The target was the DUF2007 domain-containing protein from a Gammaproteobacteria bacterium.

Target sequence: MFSRIAYSTDIAEFVLMTALLRDHGIEVLDMMRAGHVSIAGVDHGFYVQVPESQMIKARRWLTDSEFSHCVITEKTG

Starting nanobody, numbered sequentially: QVQLVESGGGLVQAGGSLRLSCAASGSIFGKNSPGWYRQAPGKQRDFLAVITRGGIAAYADSVKGRFTISRDNAKNTAYLQMNSLKVEDTAVYYCAANEFGSKSNNYWGQGTQVTVSS

Computed backbone of the complex, before any changes:
Amino acid sequence: MFSRIAYSTDIAEFVLMTALLRDHGIEVLDMMRAGHVSIAGVDHGFYVQVPESQMIKARRWLTDSEFSHCVITEKTG
Amino acid sequence: QVQLVESGGGLVQAGGSLRLSCAASGSIFGKNSPGWYRQAPGKQRDFLAVITRGGIAAYADSVKGRFTISRDNAKNTAYLQMNSLKVEDTAVYYCAANEFGSKSNNYWGQGTQVTVSS
Repeated sequence: MFSRIAYSTDIAEFVLMTALLRDHGIEVLDMMRAGHVSIAGVDHGFYVQVPESQMIKARRWLTDSEFSHCVITEKTG
Repeated sequence: QVQLVESGGGLVQAGGSLRLSCAASGSIFGKNSPGWYRQAPGKQRDFLAVITRGGIAAYADSVKGRFTISRDNAKNTAYLQMNSLKVEDTAVYYCAANEFGSKSNNYWGQGTQVTVSS
């Protein structure tokens, strides 16, 4: 089960976050082909998704980095 | 005054290699993360690669395994090594300095043309 822990509209910011987390042994959902989705002319941002078992560790790594502004706690319904 | 100057572009045959450089004025890369982008005529600017101050690099899927971003902190310079070039890589290549966590502007170079012939 993967959960969203961060969000960015900037592809460079997103790919760096995923690289940082993977460097620390955290599994990040592979969205390389779907990392930027344009549907009917609407651009979407990028969600960093990790297994629920790693959420707390992953959020801590991001919060202690230059990407703390990307961390989210919002749930989607 | 902040300036980014790209160099190393040119004409190269498919399958060839090219190394781009981005020289930054001042210490811009001490605070900002270097990135490389490209834009082909009539297309949107595409992200290619970015690297942190600590050396963590990330790539767009389309260039992973072929392109390598690096930096030389002493020279305040970023590099893009491009191998196994394809005609589809033909574009103007731009260097950027990204300041994450700020709404302030990214800084961009003027671009360098890379043309890959078959």

All structures and effects on binding described here were computed, and none was tested by experiment.

The first step, V50T/I56G in the binder's CDR2, was expected to reduce affinity. V50 had rested against target A12 and L16, and I56 against target A19 and L20. The variant could not be placed reliably. Loss of nonpolar cover over this helix was a plausible cause, though neither replacement could be blamed alone. The starting design remained the reference, the best design so far.

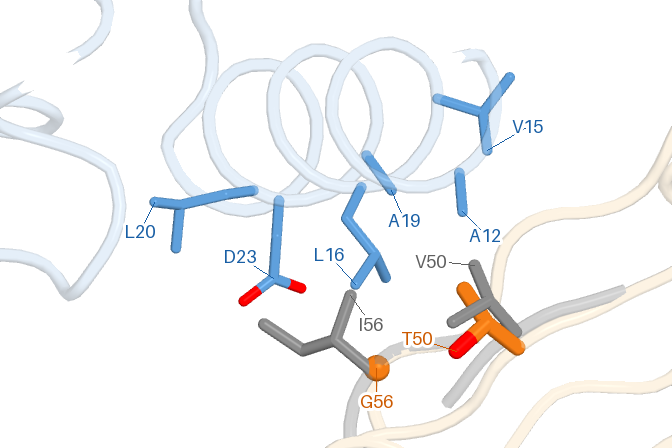
V50T/I56G is overlaid on the earlier pose near target A12, V15, L16, A19, L20 and D23, with old side chains gray, new ones orange and target residues blue. Only one of the repeated predictions is pictured each time, with dashes for its possible hydrogen bonds; the text goes by what most predictions agree on, which may be fewer bonds.

A58G/G101A, spanning CDR2 and CDR3, was computed to be strongly favorable. Binder position 58 went from packing against target V15 and L16 to grazing them. A101 only brushed target H69, whose hydrogen bond to the binder backbone passed from G101 to F100, and binder K103 gained a salt bridge to target D10. The binder may have settled differently on the target, but the two contributions could not be separated. Both replacements entered the reference.

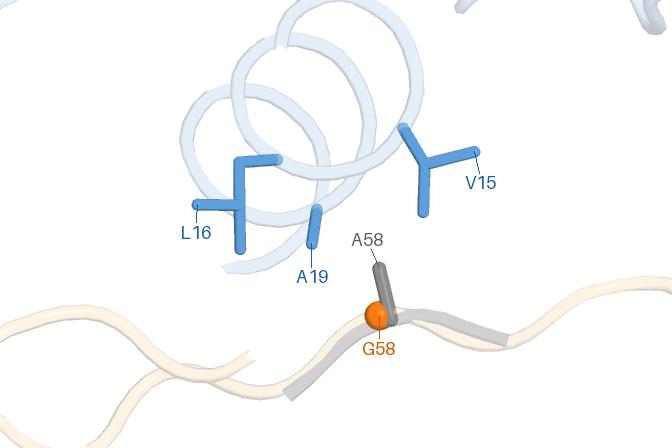
A58G is shown beside target V15, L16 and A19.

F100Y in CDR3 was expected to hurt. The phenylalanine had lain against target A12, E13, L16 and F67. Tyrosine kept the last three and the backbone bond to target H69, but the A12 contact and the binder's K103 salt bridge disappeared. The added hydroxyl perhaps suited this largely nonpolar site poorly, and F100 stayed.

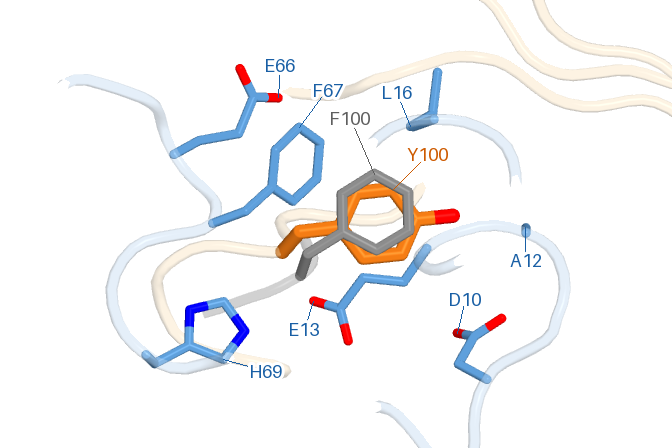
F100Y is shown among target D10, A12, E13, L16, E66, F67 and H69.

At the same position, F100I was expected to reduce affinity sharply. Isoleucine likewise lost target A12 and the neighboring salt bridge while keeping the other contacts. These did not explain the greater penalty, although a β-branched chain may fill the site less well than a flat ring. The reference was unchanged.

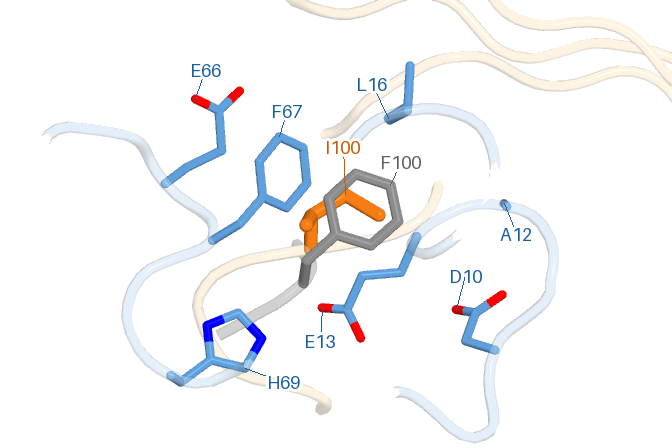
F100I appears with target D10, A12, E13, L16, F67 and H69.

The CDR2 step V50N/A57T was computed to be highly unfavorable. V50 had covered target A12 and L16, whereas A57 only skimmed target L16 and A19. No dependable pose emerged, and the pair was dropped. As with the earlier threonine, a polar group at binder position 50 was a suspect, but neither was tested alone.

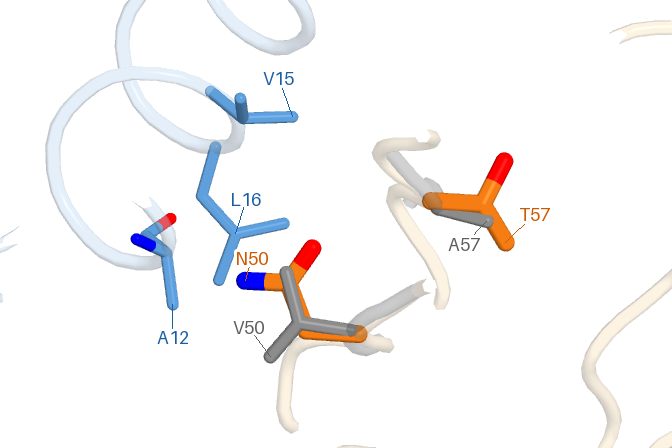
V50N/A57T is overlaid on the earlier pose beside target A12, V15 and L16.

S33L/F100L, in CDR1 and CDR3, was expected to hurt. Binder position 33 traded a glancing contact with target E66 for one with L16. L100 retained target E13 and F67 but lost A12, L16 and the backbone bond to H69. Binder I56 also left target L20, and the K103 salt bridge opened. This suggested a loosening across the interface, and neither replacement was kept.

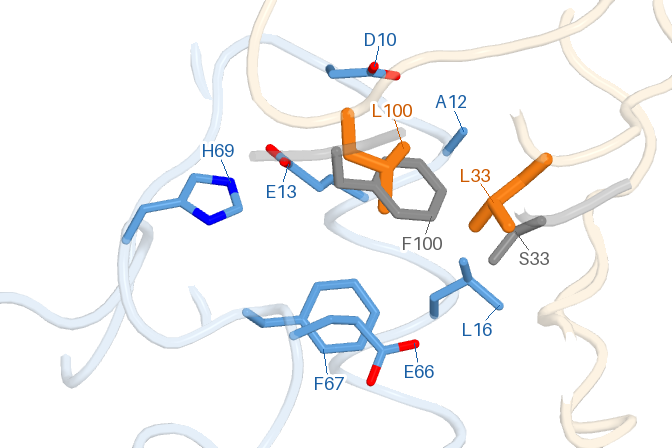
S33L/F100L is shown with target D10, A12, E13, L16, E66, F67 and H69.

For K103N in CDR3, the computed effect was unfavorable. Lysine had paired with target D10, whereas the shorter, neutral asparagine found no lasting partner. This single replacement suggested that the charge pair was useful, and lysine was retained.

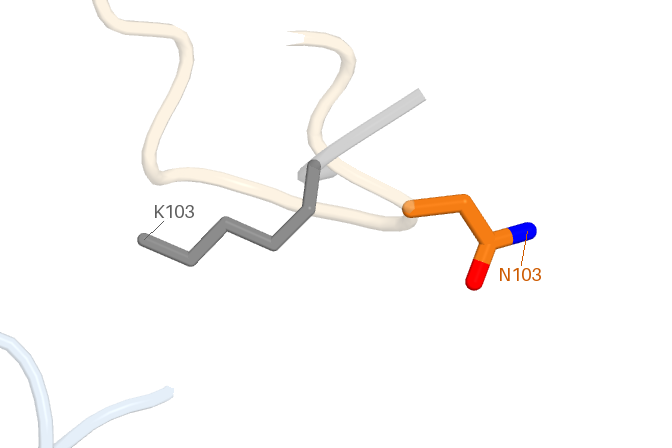
K103N is shown with the earlier binder laid onto the new pose.

I51Y in CDR2 was expected to reduce affinity. Both side chains merely grazed target L16, so the contacts offered no explanation. This position commonly faces a nanobody's core, where tyrosine might have disturbed the loop's support. I51 stayed.

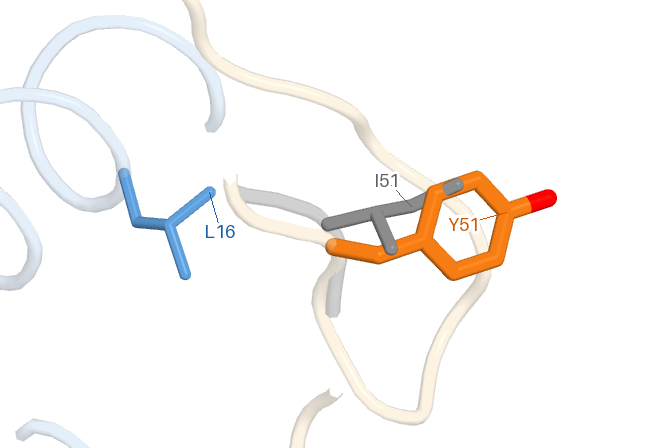
I51Y is shown near target L16.

The next step, G58M, was expected to hurt greatly. Glycine had made light contact with target V15 and L16, and the methionine variant had no reliable placement. A long side chain probably lacked room so close to the helix, where alanine and glycine had both fitted. The reference kept G58.

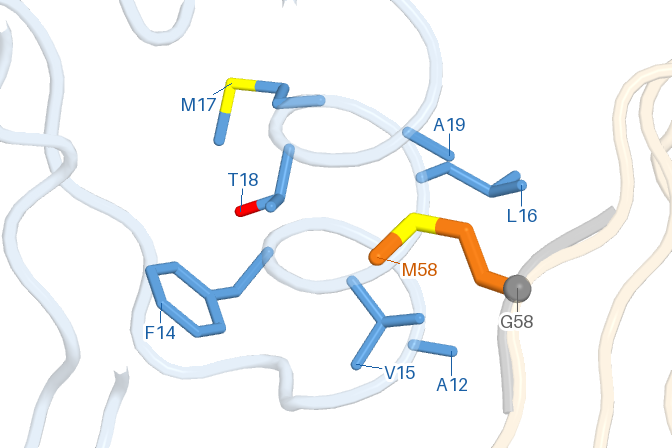
G58M is overlaid on the earlier pose against target A12 and F14 through A19.

F100A was computed to be strongly unfavorable. It removed the ring that had spanned target A12, E13, L16 and F67, leaving no trustworthy pose. A methyl group presumably could not cover that surface, and phenylalanine again remained.

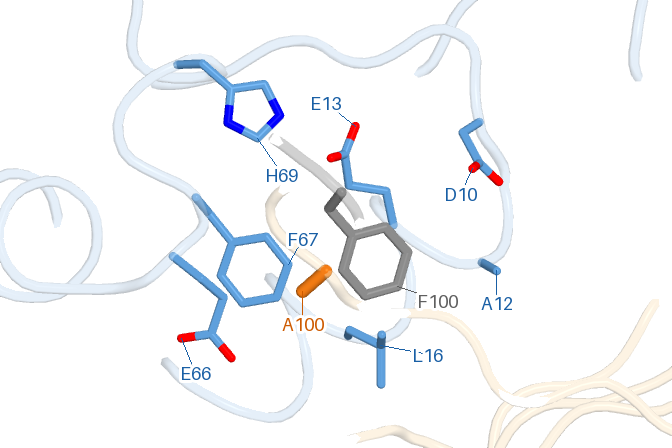
F100A is shown amid target D10, A12, E13, L16, F67 and H69.

I56L in CDR2 was expected to enhance affinity. In the reference, isoleucine had contacted target A19, L20 and D23, while leucine engaged only A19 and L20. Moving the branch outward may have improved the fit to these nonpolar residues and spared the aspartate a greasy neighbor. This variant became the reference.

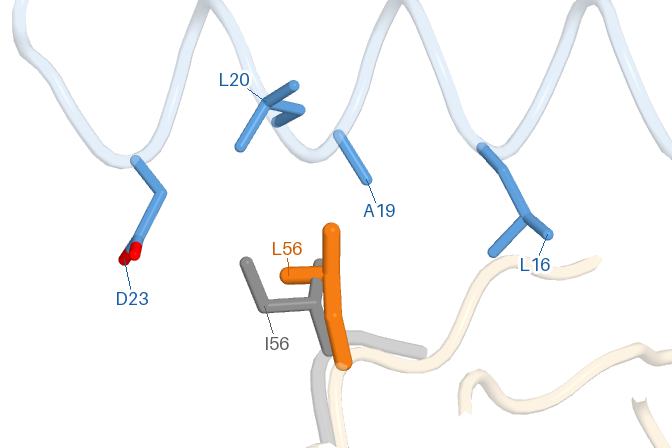
I56L is shown beside target L16, A19, L20 and D23.

With Y59F/A101Q, affinity was expected to stay about the same. Either ring at binder position 59 scarcely reached target V15. Q101 exchanged alanine's slight contact with target H69 for a hydrogen bond to the backbone of target E66, and binder L56 picked up target L16. The new bond may only have repaid the cost of taking the amide out of water. The pair was not adopted.

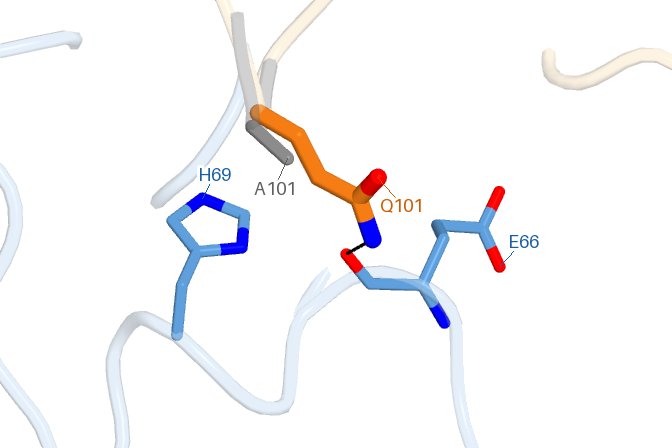
A101Q is shown with target E66 and H69.

E99D in CDR3 was computed to be essentially neutral. Neither acidic side chain held a persistent contact with the target, consistent with its length mattering little. The reference kept E99.

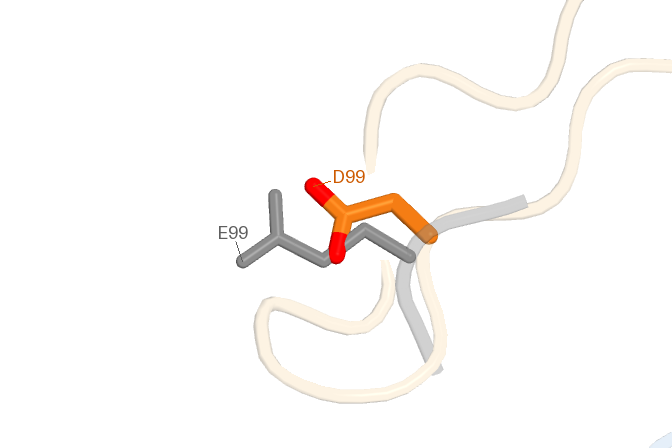
E99D is shown with no target residue close enough to be drawn.

The CDR2 replacement T52N was expected to help. Asparagine preserved threonine's packing against target L16 and added a hydrogen bond to target E66, while binder L56 also gained contact with L16. The amide apparently reached a polar partner without giving up the nonpolar one. N52 joined the reference.

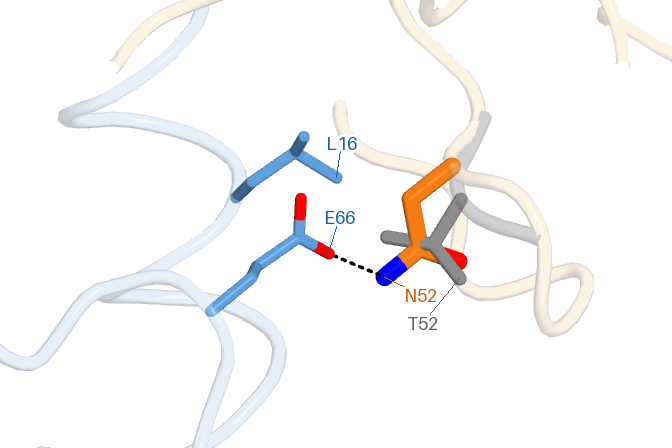
T52N is shown with target L16 and E66.

F100Y/N105P, both in CDR3, was expected to reduce affinity. In the current reference F100 lay against target D10, A12, E13 and L16, but Y100 made no stable contact. Binder position 105 had no consistent partner before or after. The result agreed with that of F100Y alone, although proline might also have reshaped the loop. Both were set aside.

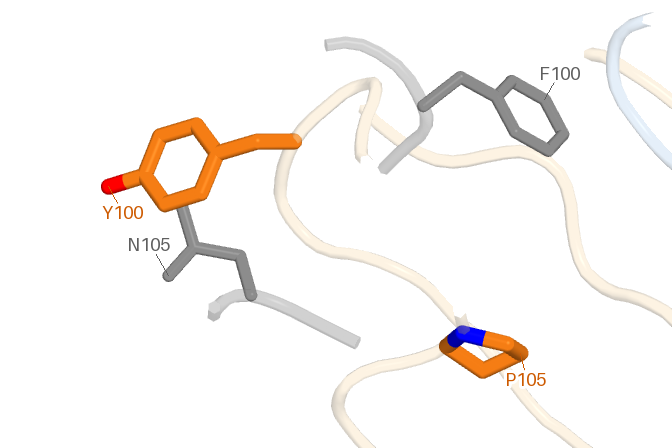
F100Y/N105P is shown with the earlier binder laid onto the new pose.

A57T on its own was expected to make little difference. Alanine had brushed target A19, and threonine brushed L16 as well. Binder N52 lost its packing on target L16, while binder K64 no longer sat near the like-charged target R22, changes that may have offset each other. The result pointed toward V50N as the liability in V50N/A57T, though the reference had since changed. A57 was retained.

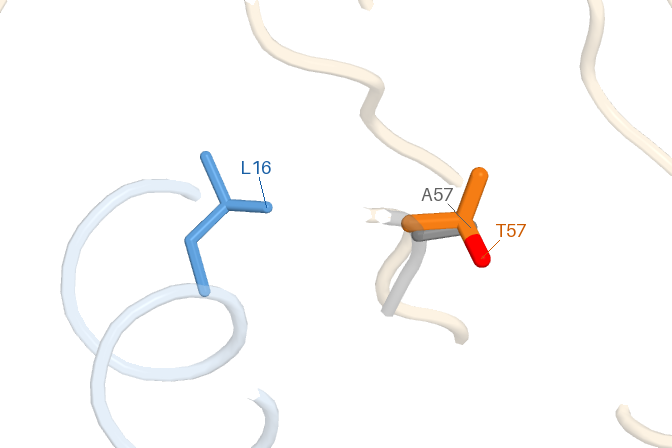
A57T is shown near target L16.

The best design overall carried T52N/I56L/A58G/G101A. It was computed to be far more favorable than the start, with moderate confidence in its modeled interface.

Final sequence: QVQLVESGGGLVQAGGSLRLSCAASGSIFGKNSPGWYRQAPGKQRDFLAVINRGGLAGYADSVKGRFTISRDNAKNTAYLQMNSLKVEDTAVYYCAANEFASKSNNYWGQGTQVTVSS

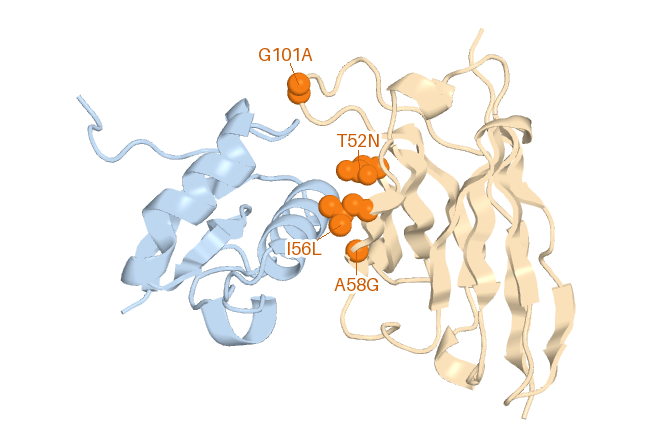
The final complex is shown with the target pale blue, the binder pale orange and side chains that differ from the start as orange spheres.

The predictions favored a binder that covered the target's nonpolar helical face from I11 to L20. Binder F47, in the framework, lay over target I11, A12 and V15; V50 over A12 and L16; and L56, preferred to isoleucine, over L16, A19 and L20. Binder position 100 favored phenylalanine over every alternative tried. Position 58 appeared to need a very small residue, with the gain from glycine seen only alongside A101. Around this patch, the models favored specific polar partners: an amide at binder position 52 for target E66, and a positive charge at 103 for target D10.

The predictions argued against bulk at binder position 58, tyrosine at 51, replacing F100 or removing the charge of K103, and less directly against polar residues at 50 or glycine at 56. The replacements tried at 57, 59 and 99, where target contact was faint or absent, brought no predicted gain.